The target is a small DUF1127 domain-containing protein from Pseudomonadota. Its binding site is mostly helical, with loops bordering the helices, and mixes hydrophobic side chains with charged ones. The binder is a nanobody of 125 residues.

Target sequence: MATEHSTKPMPLRLHIAQFQWANAMMRAANRALARGDEAALARIGFSAEHVDELRQSGGFPERVFRANYRTIAYLRRHGGRHAH

Starting nanobody: EVQLVESGGGLVQPGGSLRLSCAASGVSFDFSTMGWFRQAPGKGREFVATHSRFLSLGRTNYADSVKGRFTISRDNAGNSVYLQMNSLRAEDTAVYYCLFGIGPGPRLSSPYYYWGQGTQVTVSS

A model of the two together, with the target as the first chain:
């Protein structure tokens, strides 16, 4: 079913918070993986396929976090010229 | 920063082909979805195709109206997504928008999206 996507700009605070939330969730996943707590990974929302990929990769690498941190830094510096 | 730059639109006869490109500048996201929506005159936006990345995994999804004719792909190193459109029909005429979002799906994705400015595809005899 076709749906109309909103094109309204997201408030800068919310835009930054979503990247921060993503990093926090991925760090929680890495901690759960390191302690062997697969039930915690499922509670976060990862499918079995995702858990297998995380296990093979050893978790989310620092480059993913760094990419999000760079985006957050850019948004703070330039006031959120980001989405159409 | 994330910016989306679309290209490849144009005028083509029915049965023809076009290849759309979208580059997301700034970063490679191993936890992201890129894709395409389209909007025909007087209609709402319609889902076309997505490619979701989760580390080395990739998953594609297509609207039924384009299955078998359109192919979405994503480069291995960058944040570019492509839409190969074959066997084009008049009803494919629309502005095609590139989409980028954090996360691989509804439970693990930001509700926030980046949209491109759109590229016009016109299929006319």

Every structure and outcome here comes from computation, not measurement. Residues are numbered sequentially along each chain, not by an antibody scheme.

At the start, the nanobody's CDR1 places F31 against target M25, M26 and F60, while its D30 forms a salt bridge with target R63. In CDR2, F54 and L55 meet target L54 and F60, S56 hydrogen-bonds to target E53, and R59 pairs with target E49. CDR3 reaches target H15, Q18 and F19. Each design mutates the current lead, initially this nanobody, and its mutations are kept only if it becomes the new lead.

F29S with L55Y — predicted call: worse. In CDR1, F29 has no steady target contact, but in CDR2, L55 rests on target E53, L54 and F60. The variant yields no reliable bound structure. Tyrosine may fit poorly in the leucine's place, or losing F29 may unsettle its loop.

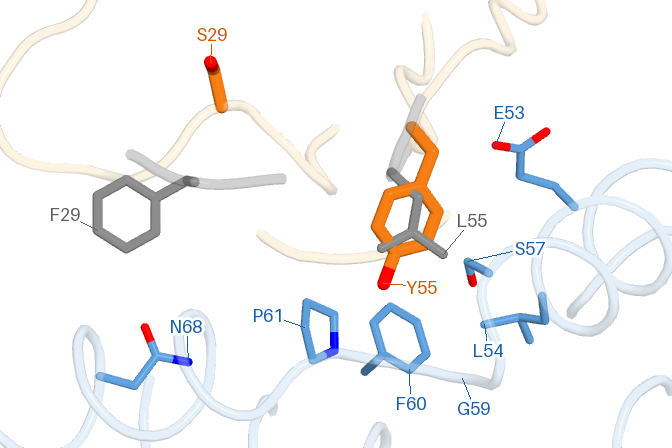
L55Y and F29S with target E53, L54, F60 and N68; old side chains are gray, new ones orange and target residues blue. Throughout, dashed lines are the polar contacts of just the one model drawn; the discussion ignores those that don't recur across predictions.

The I102V, P106N and Y114F mutations, all in CDR3, are predicted to boost affinity for the target. I102 touches target F19, whereas the smaller valine also meets target Q18 and A22. Phenylalanine at 114 gives up tyrosine's hydrogen bond to target H15 and its contact with target A83, and lies against target H15 and F19. Position 106 makes no steady contact either way. Closer hydrophobic packing around target F19 is a plausible explanation, and this design becomes the current lead.

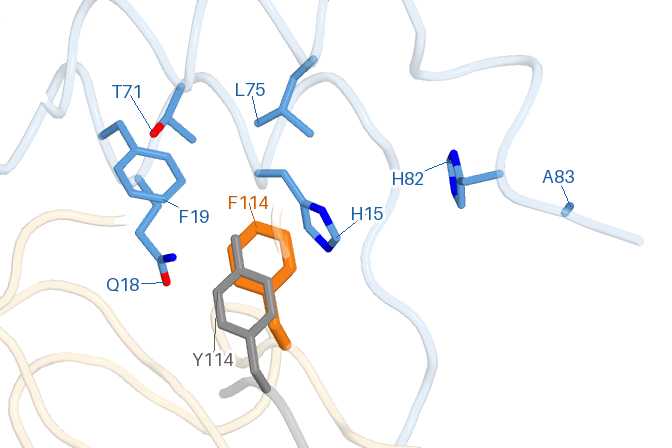
Y114F with target H15, Q18 and F19.

If D30Y, F31W and F54W are made, binding is predicted to be far poorer. No dependable complex emerges. Tyrosine cannot replace D30's salt bridge, and the tryptophans may be too large for the spaces that F31 and F54 fill beside target F60.

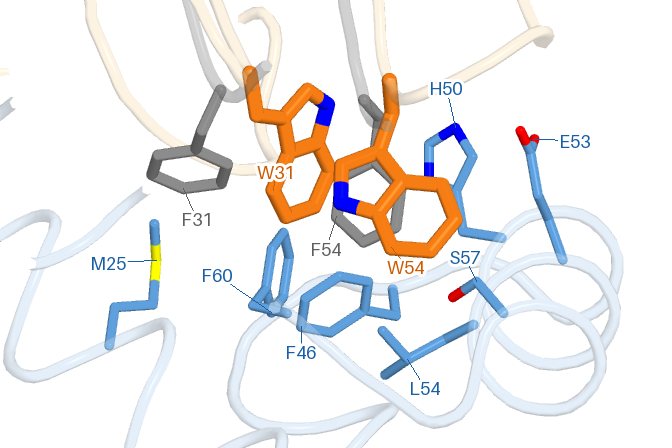
F54W and F31W with target M25, F46, H50, L54 and F60.

As a variant of the current lead, R107K with Y113Q is predicted to be a weaker binder. In CDR3, lysine sits more firmly on target G45 than arginine does, while glutamine loses tyrosine's faint contacts with target H5 and M10. The nanobody also shifts position, and these small contact changes do not clearly explain the decline.

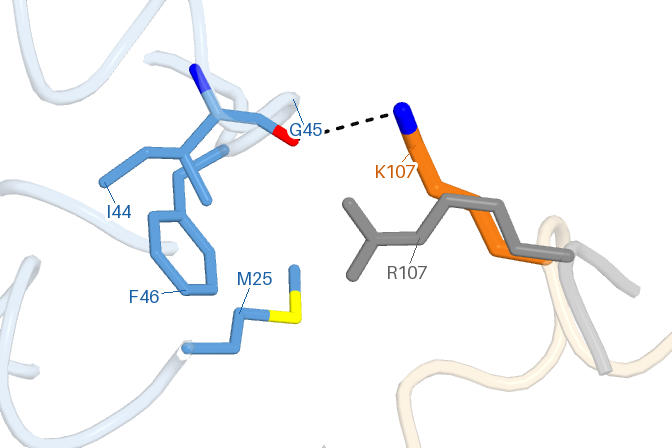
R107K with target I44, G45 and F46.

L57W with L108T — predicted call: worse. In CDR2, L57 lies along target E49, H50 and E53, but tryptophan keeps only E49. In CDR3, threonine loses L108's light touch on target W21. The nanobody moves, gaining CDR3 contacts but separating F31 from target A22 and L55 from target L54. The bulky ring may sit badly on this helix.

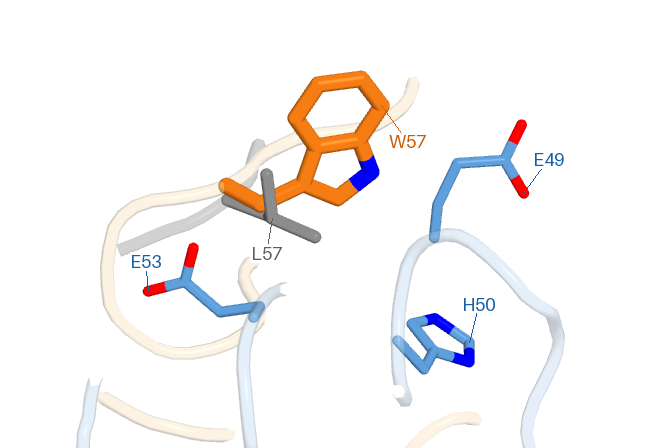
L57W with target E49, H50 and E53.

The D30F and Y113N mutations are predicted to compromise affinity severely, leaving no credible binding mode. Y113 only grazes the target, whereas D30 pairs with target R63 and touches target V64. Loss of the charge is therefore the likelier cause, though it is not tested alone.

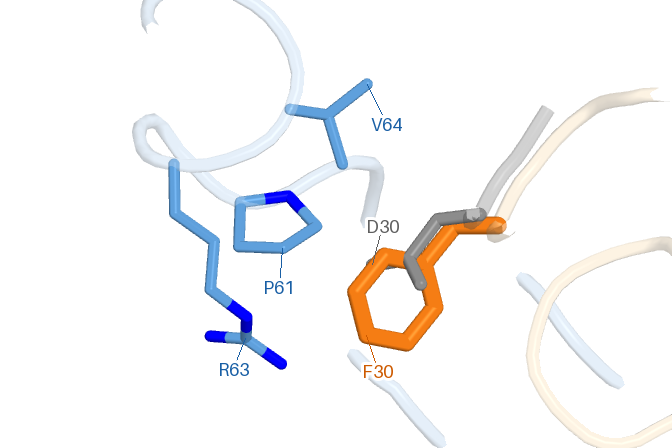
D30F with target P61, R63 and V64.

If N106D and S110G are made, binding is expected to be comparable. Aspartate just brushes target H50, and position 110 has no steady contact as serine or glycine. These CDR3 side chains seem to contribute little, and the current lead stands.

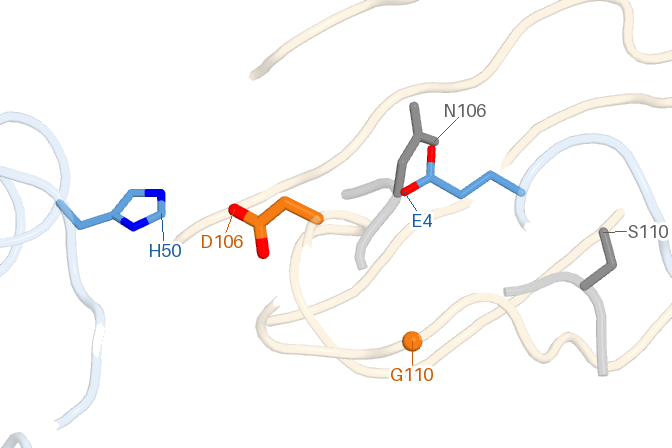
S110G and N106D with target E4 and H50, the old binder laid onto the new pose.

As a variant of the current lead, L57I with Y112T is modelled as a weaker binder. Isoleucine retains leucine's neighbors, but in CDR3, threonine only skims target M10 and L14, on which Y112 rests. The nanobody shifts, breaking R59's salt bridge with target E49 and F31's contact with target A22. Either the lost ring or the altered branching could be responsible.

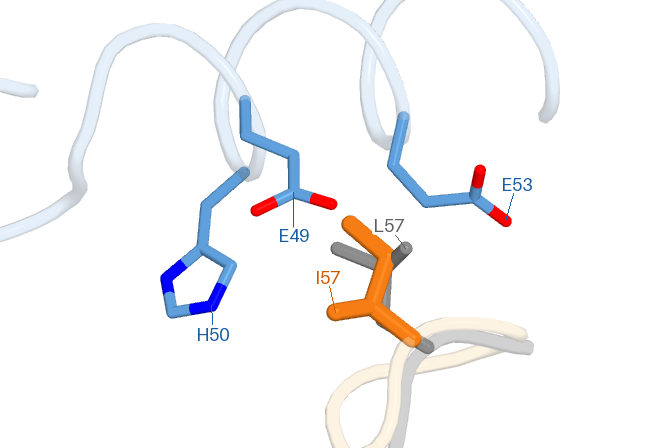
L57I with target E49, H50 and E53.

D30S, L55F and F114M — predicted call: far worse. The complex cannot be modelled reliably. Together these mutations remove the charge facing target R63, enlarge the residue beside target L54 and F60, and take a ring away from target H15 and F19. Their effects cannot be separated.

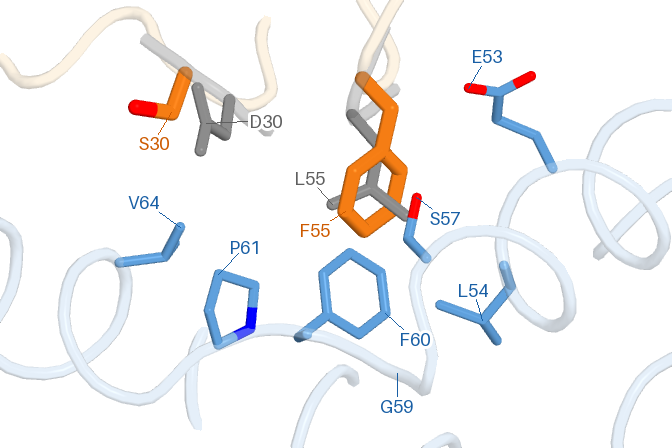
L55F and D30S with target E53, L54, F60 and V64.

The G26F and F114Y mutations are predicted to leave affinity about the same. In CDR1, G26's backbone hydrogen bond to target T71 gives way to a glancing contact, while V27 gains target A67. Tyrosine at 114 restores the hydrogen bond to target H15 and adds target M10. Gains and losses may cancel, and the current lead is retained.

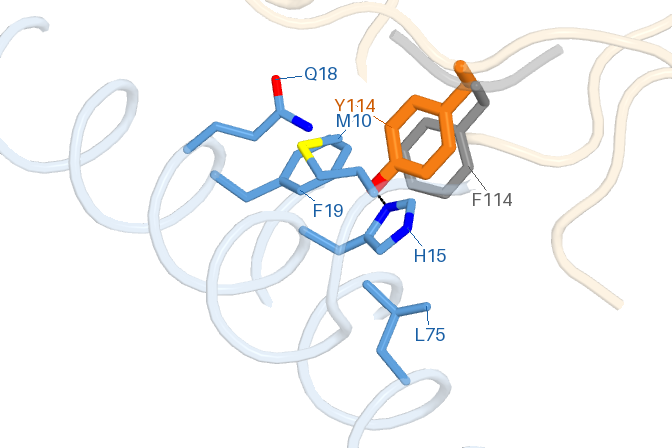
F114Y with target M10, H15 and F19.

If F54Y and R107W are made, binding is likely to be far poorer, and no trustworthy complex is found. R107 hardly meets the target, but F54 is surrounded by target F46, H50, E53, L54 and F60. An added hydroxyl may be hard to accommodate there, although the tryptophan could also interfere.

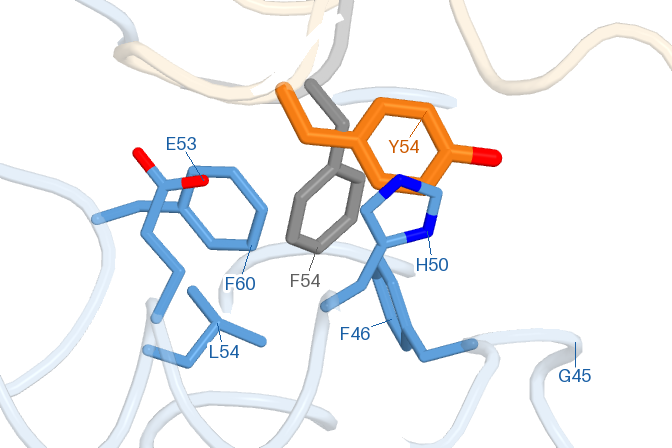
F54Y with target F46, H50, E53, L54 and F60.

As a variant of the current lead, S28D with F31D and Y113R is predicted to be a much weaker binder. Its placement on the target is uncertain. S28 and Y113 make only light contacts, whereas F31 nestles among target A22, M25, M26 and F60. Putting a charge into that hydrophobic patch is probably the costliest step.

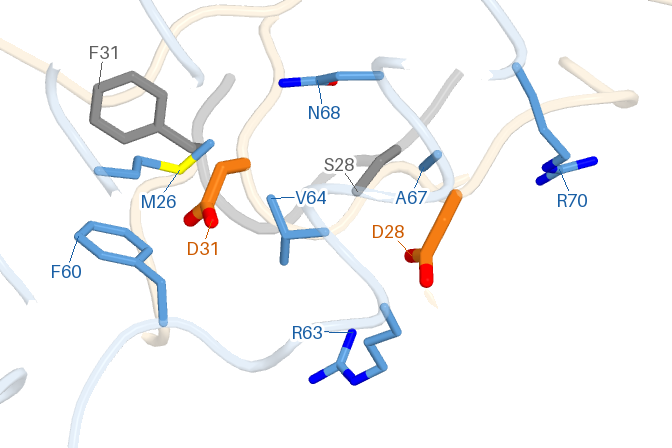
F31D and S28D with target M26, F60, R63 and V64.

F54Y, L55Q and S110V — predicted call: far worse. Again no bound arrangement is convincing. Since S110 has no steady contact, suspicion falls on CDR2, where both mutations bring polar groups to target L54 and F60.

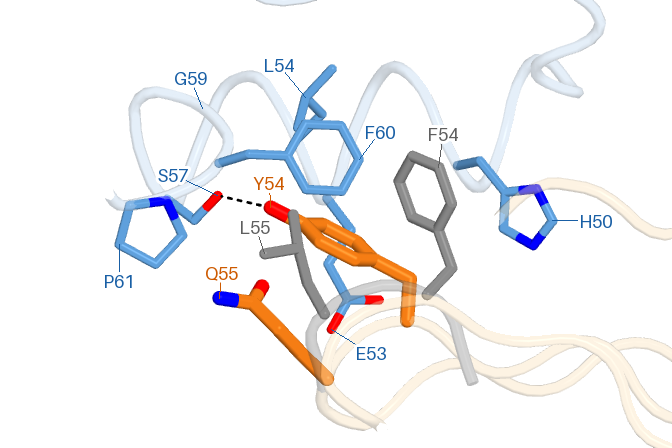
F54Y and L55Q with target H50, E53, L54 and F60.

The V27S, S28Y and F114T mutations are predicted to compromise affinity. Both CDR1 positions touch the target only lightly, before and after. Threonine at 114 loses the ring's packing on target H15 and F19, merely grazing target M10, H15 and Q18 as the nanobody shifts. It may be too small for this surface.

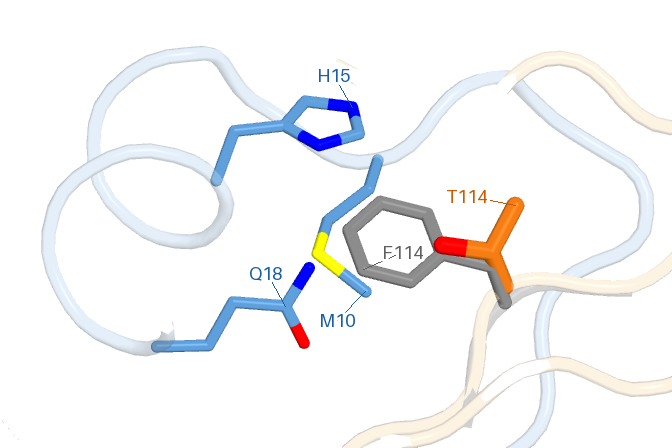
F114T with target M10, H15 and Q18, the old binder laid onto the new pose.

If S28F, S110G and F114Y are made, binding is expected to be poorer. F28 now meets target F19 and N68, but the nanobody moves, Y114 keeps only faint contacts, and F31 trades target A22 for target F46. The other two mutations each appear in a neutral design, so the new CDR1 ring may be what displaces the nanobody.

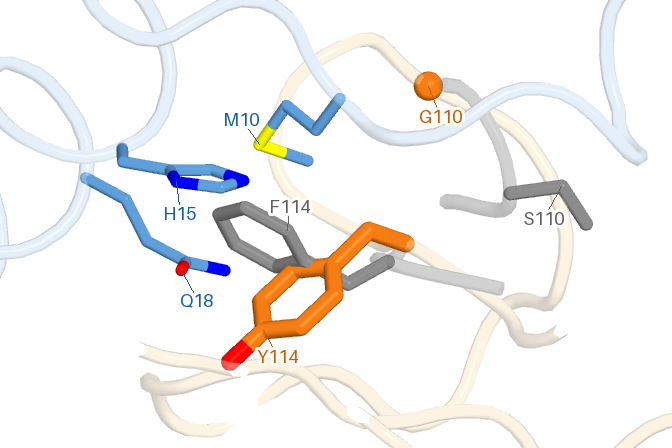
F114Y and S110G with target M10, H15 and Q18, the old binder laid onto the new pose.

As a variant of the current lead, F54V with G103S is predicted to be a weaker binder. Valine keeps target F46, H50 and F60 but no longer reaches target E53 and L54. Position 103 in CDR3 stays without steady contact. An underfilled pocket is the likely cost, despite added packing by the nanobody's F31 and P104.

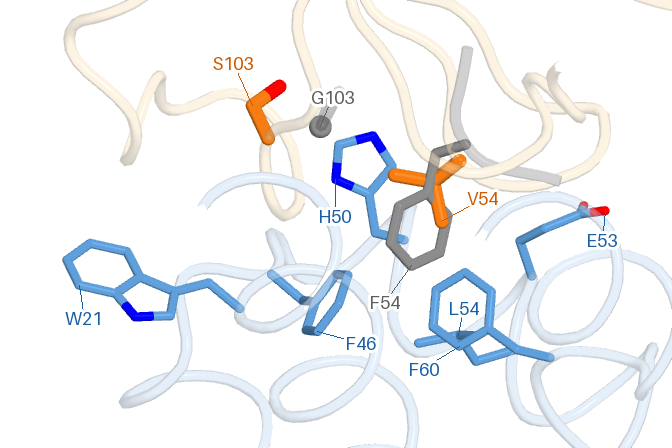
F54V and G103S with target F46, H50, E53, L54 and F60.

P111E with Y113Q — predicted call: better. In CDR3, glutamate brushes target Q18, where proline has no steady contact. Glutamine, unlike the loosely held tyrosine, lies against target H15 and F19 and hydrogen-bonds to target Q18. The nanobody shifts so that F114 reaches target T71 and Y74, and framework V2 replaces E1 on target Y74, although F31 leaves target M25. Because Y113Q fares worse alongside R107K, its value seems to depend on context; removing the proline may let the loop rearrange. This design becomes the current lead.

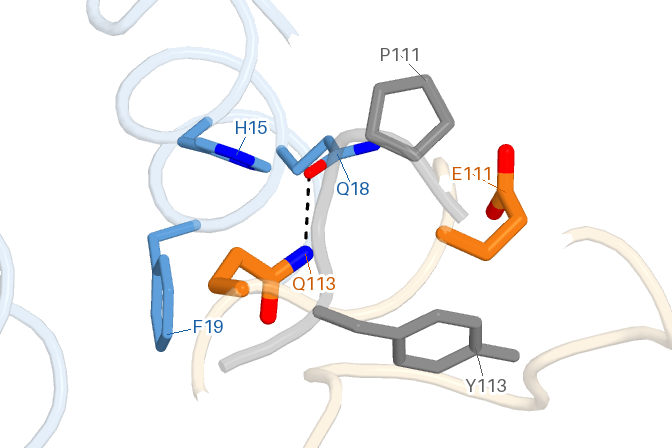
Y113Q and P111E with target H15, Q18 and F19, the old binder laid onto the new pose.

The S28D, R107K and F114Y mutations are predicted to compromise affinity. D28 exchanges serine's contact with target V64 for a salt bridge to target R63, and position 107 remains unengaged. Y114 hydrogen-bonds to target H15 but abandons target T71, Y74 and L75, while V2 also leaves target Y74. The new polar bonds apparently do not repay the lost packing.

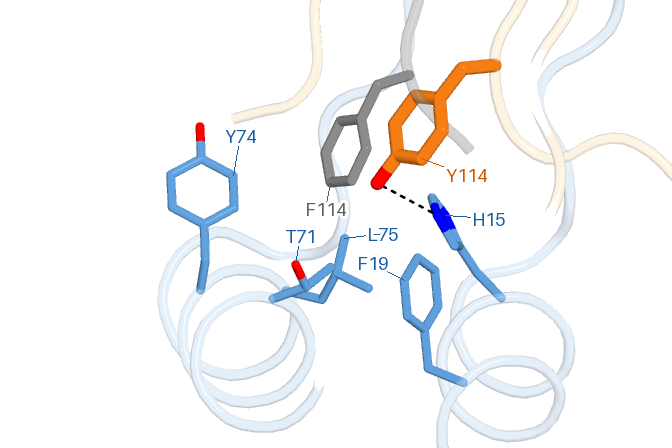
F114Y with target H15, F19, T71, Y74 and L75.

If V27L and N106P are made, binding is predicted to be better. In CDR1, the longer leucine settles on target T71, which valine only grazes, although G26 loses its hydrogen bond there. The restored proline has no steady contact, but S109 and the backbone of framework R45 now hydrogen-bond to target E4. Proline may help by stiffening CDR3. This design becomes the current lead.

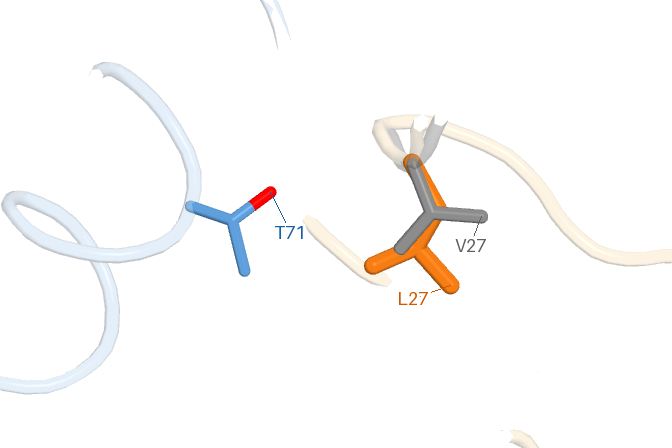
V27L with target T71.

That lead is the best design overall. It carries V27L, I102V, P111E, Y113Q and Y114F, and is predicted to bind far better than the starting nanobody, with a confidently modelled interface.

Final nanobody: EVQLVESGGGLVQPGGSLRLSCAASGLSFDFSTMGWFRQAPGKGREFVATHSRFLSLGRTNYADSVKGRFTISRDNAGNSVYLQMNSLRAEDTAVYYCLFGVGPGPRLSSEYQFWGQGTQVTVSS

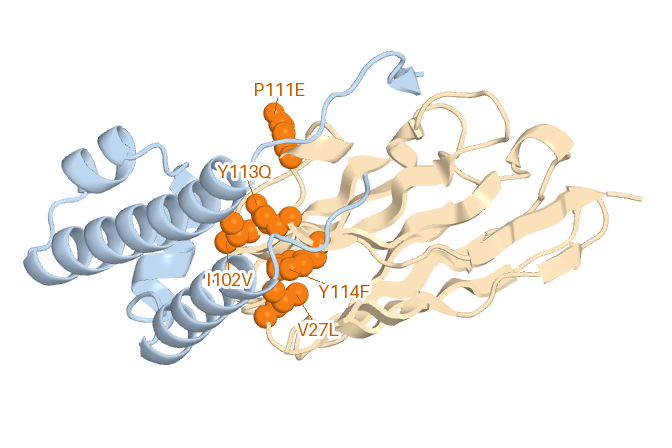
The final complex, with the target pale blue, the binder pale orange and side chains that differ from the start as orange spheres.

The predictions favor a hydrophobic core of binder F31, F54 and L55 around target F60, flanked by L57 on the neighboring helix. They favor keeping its polar partners too: D30 for target R63, S56 for target E53 and R59 for target E49. In CDR3, the preferred combination is a small hydrophobic residue at 102 beside target F19, glutamate at 111 and glutamine at 113 near target Q18, and phenylalanine at 114 against target T71, Y74 and L75. Leucine at binder position 27 adds packing on target T71.

Although every mutation is tested in company, the predictions consistently disfavor designs that remove the charge at binder position 30, put larger or polar side chains at 31, 54 or 55, or shrink 54. A new hydrogen bond or salt bridge appears to be a poor trade when it costs hydrophobic packing.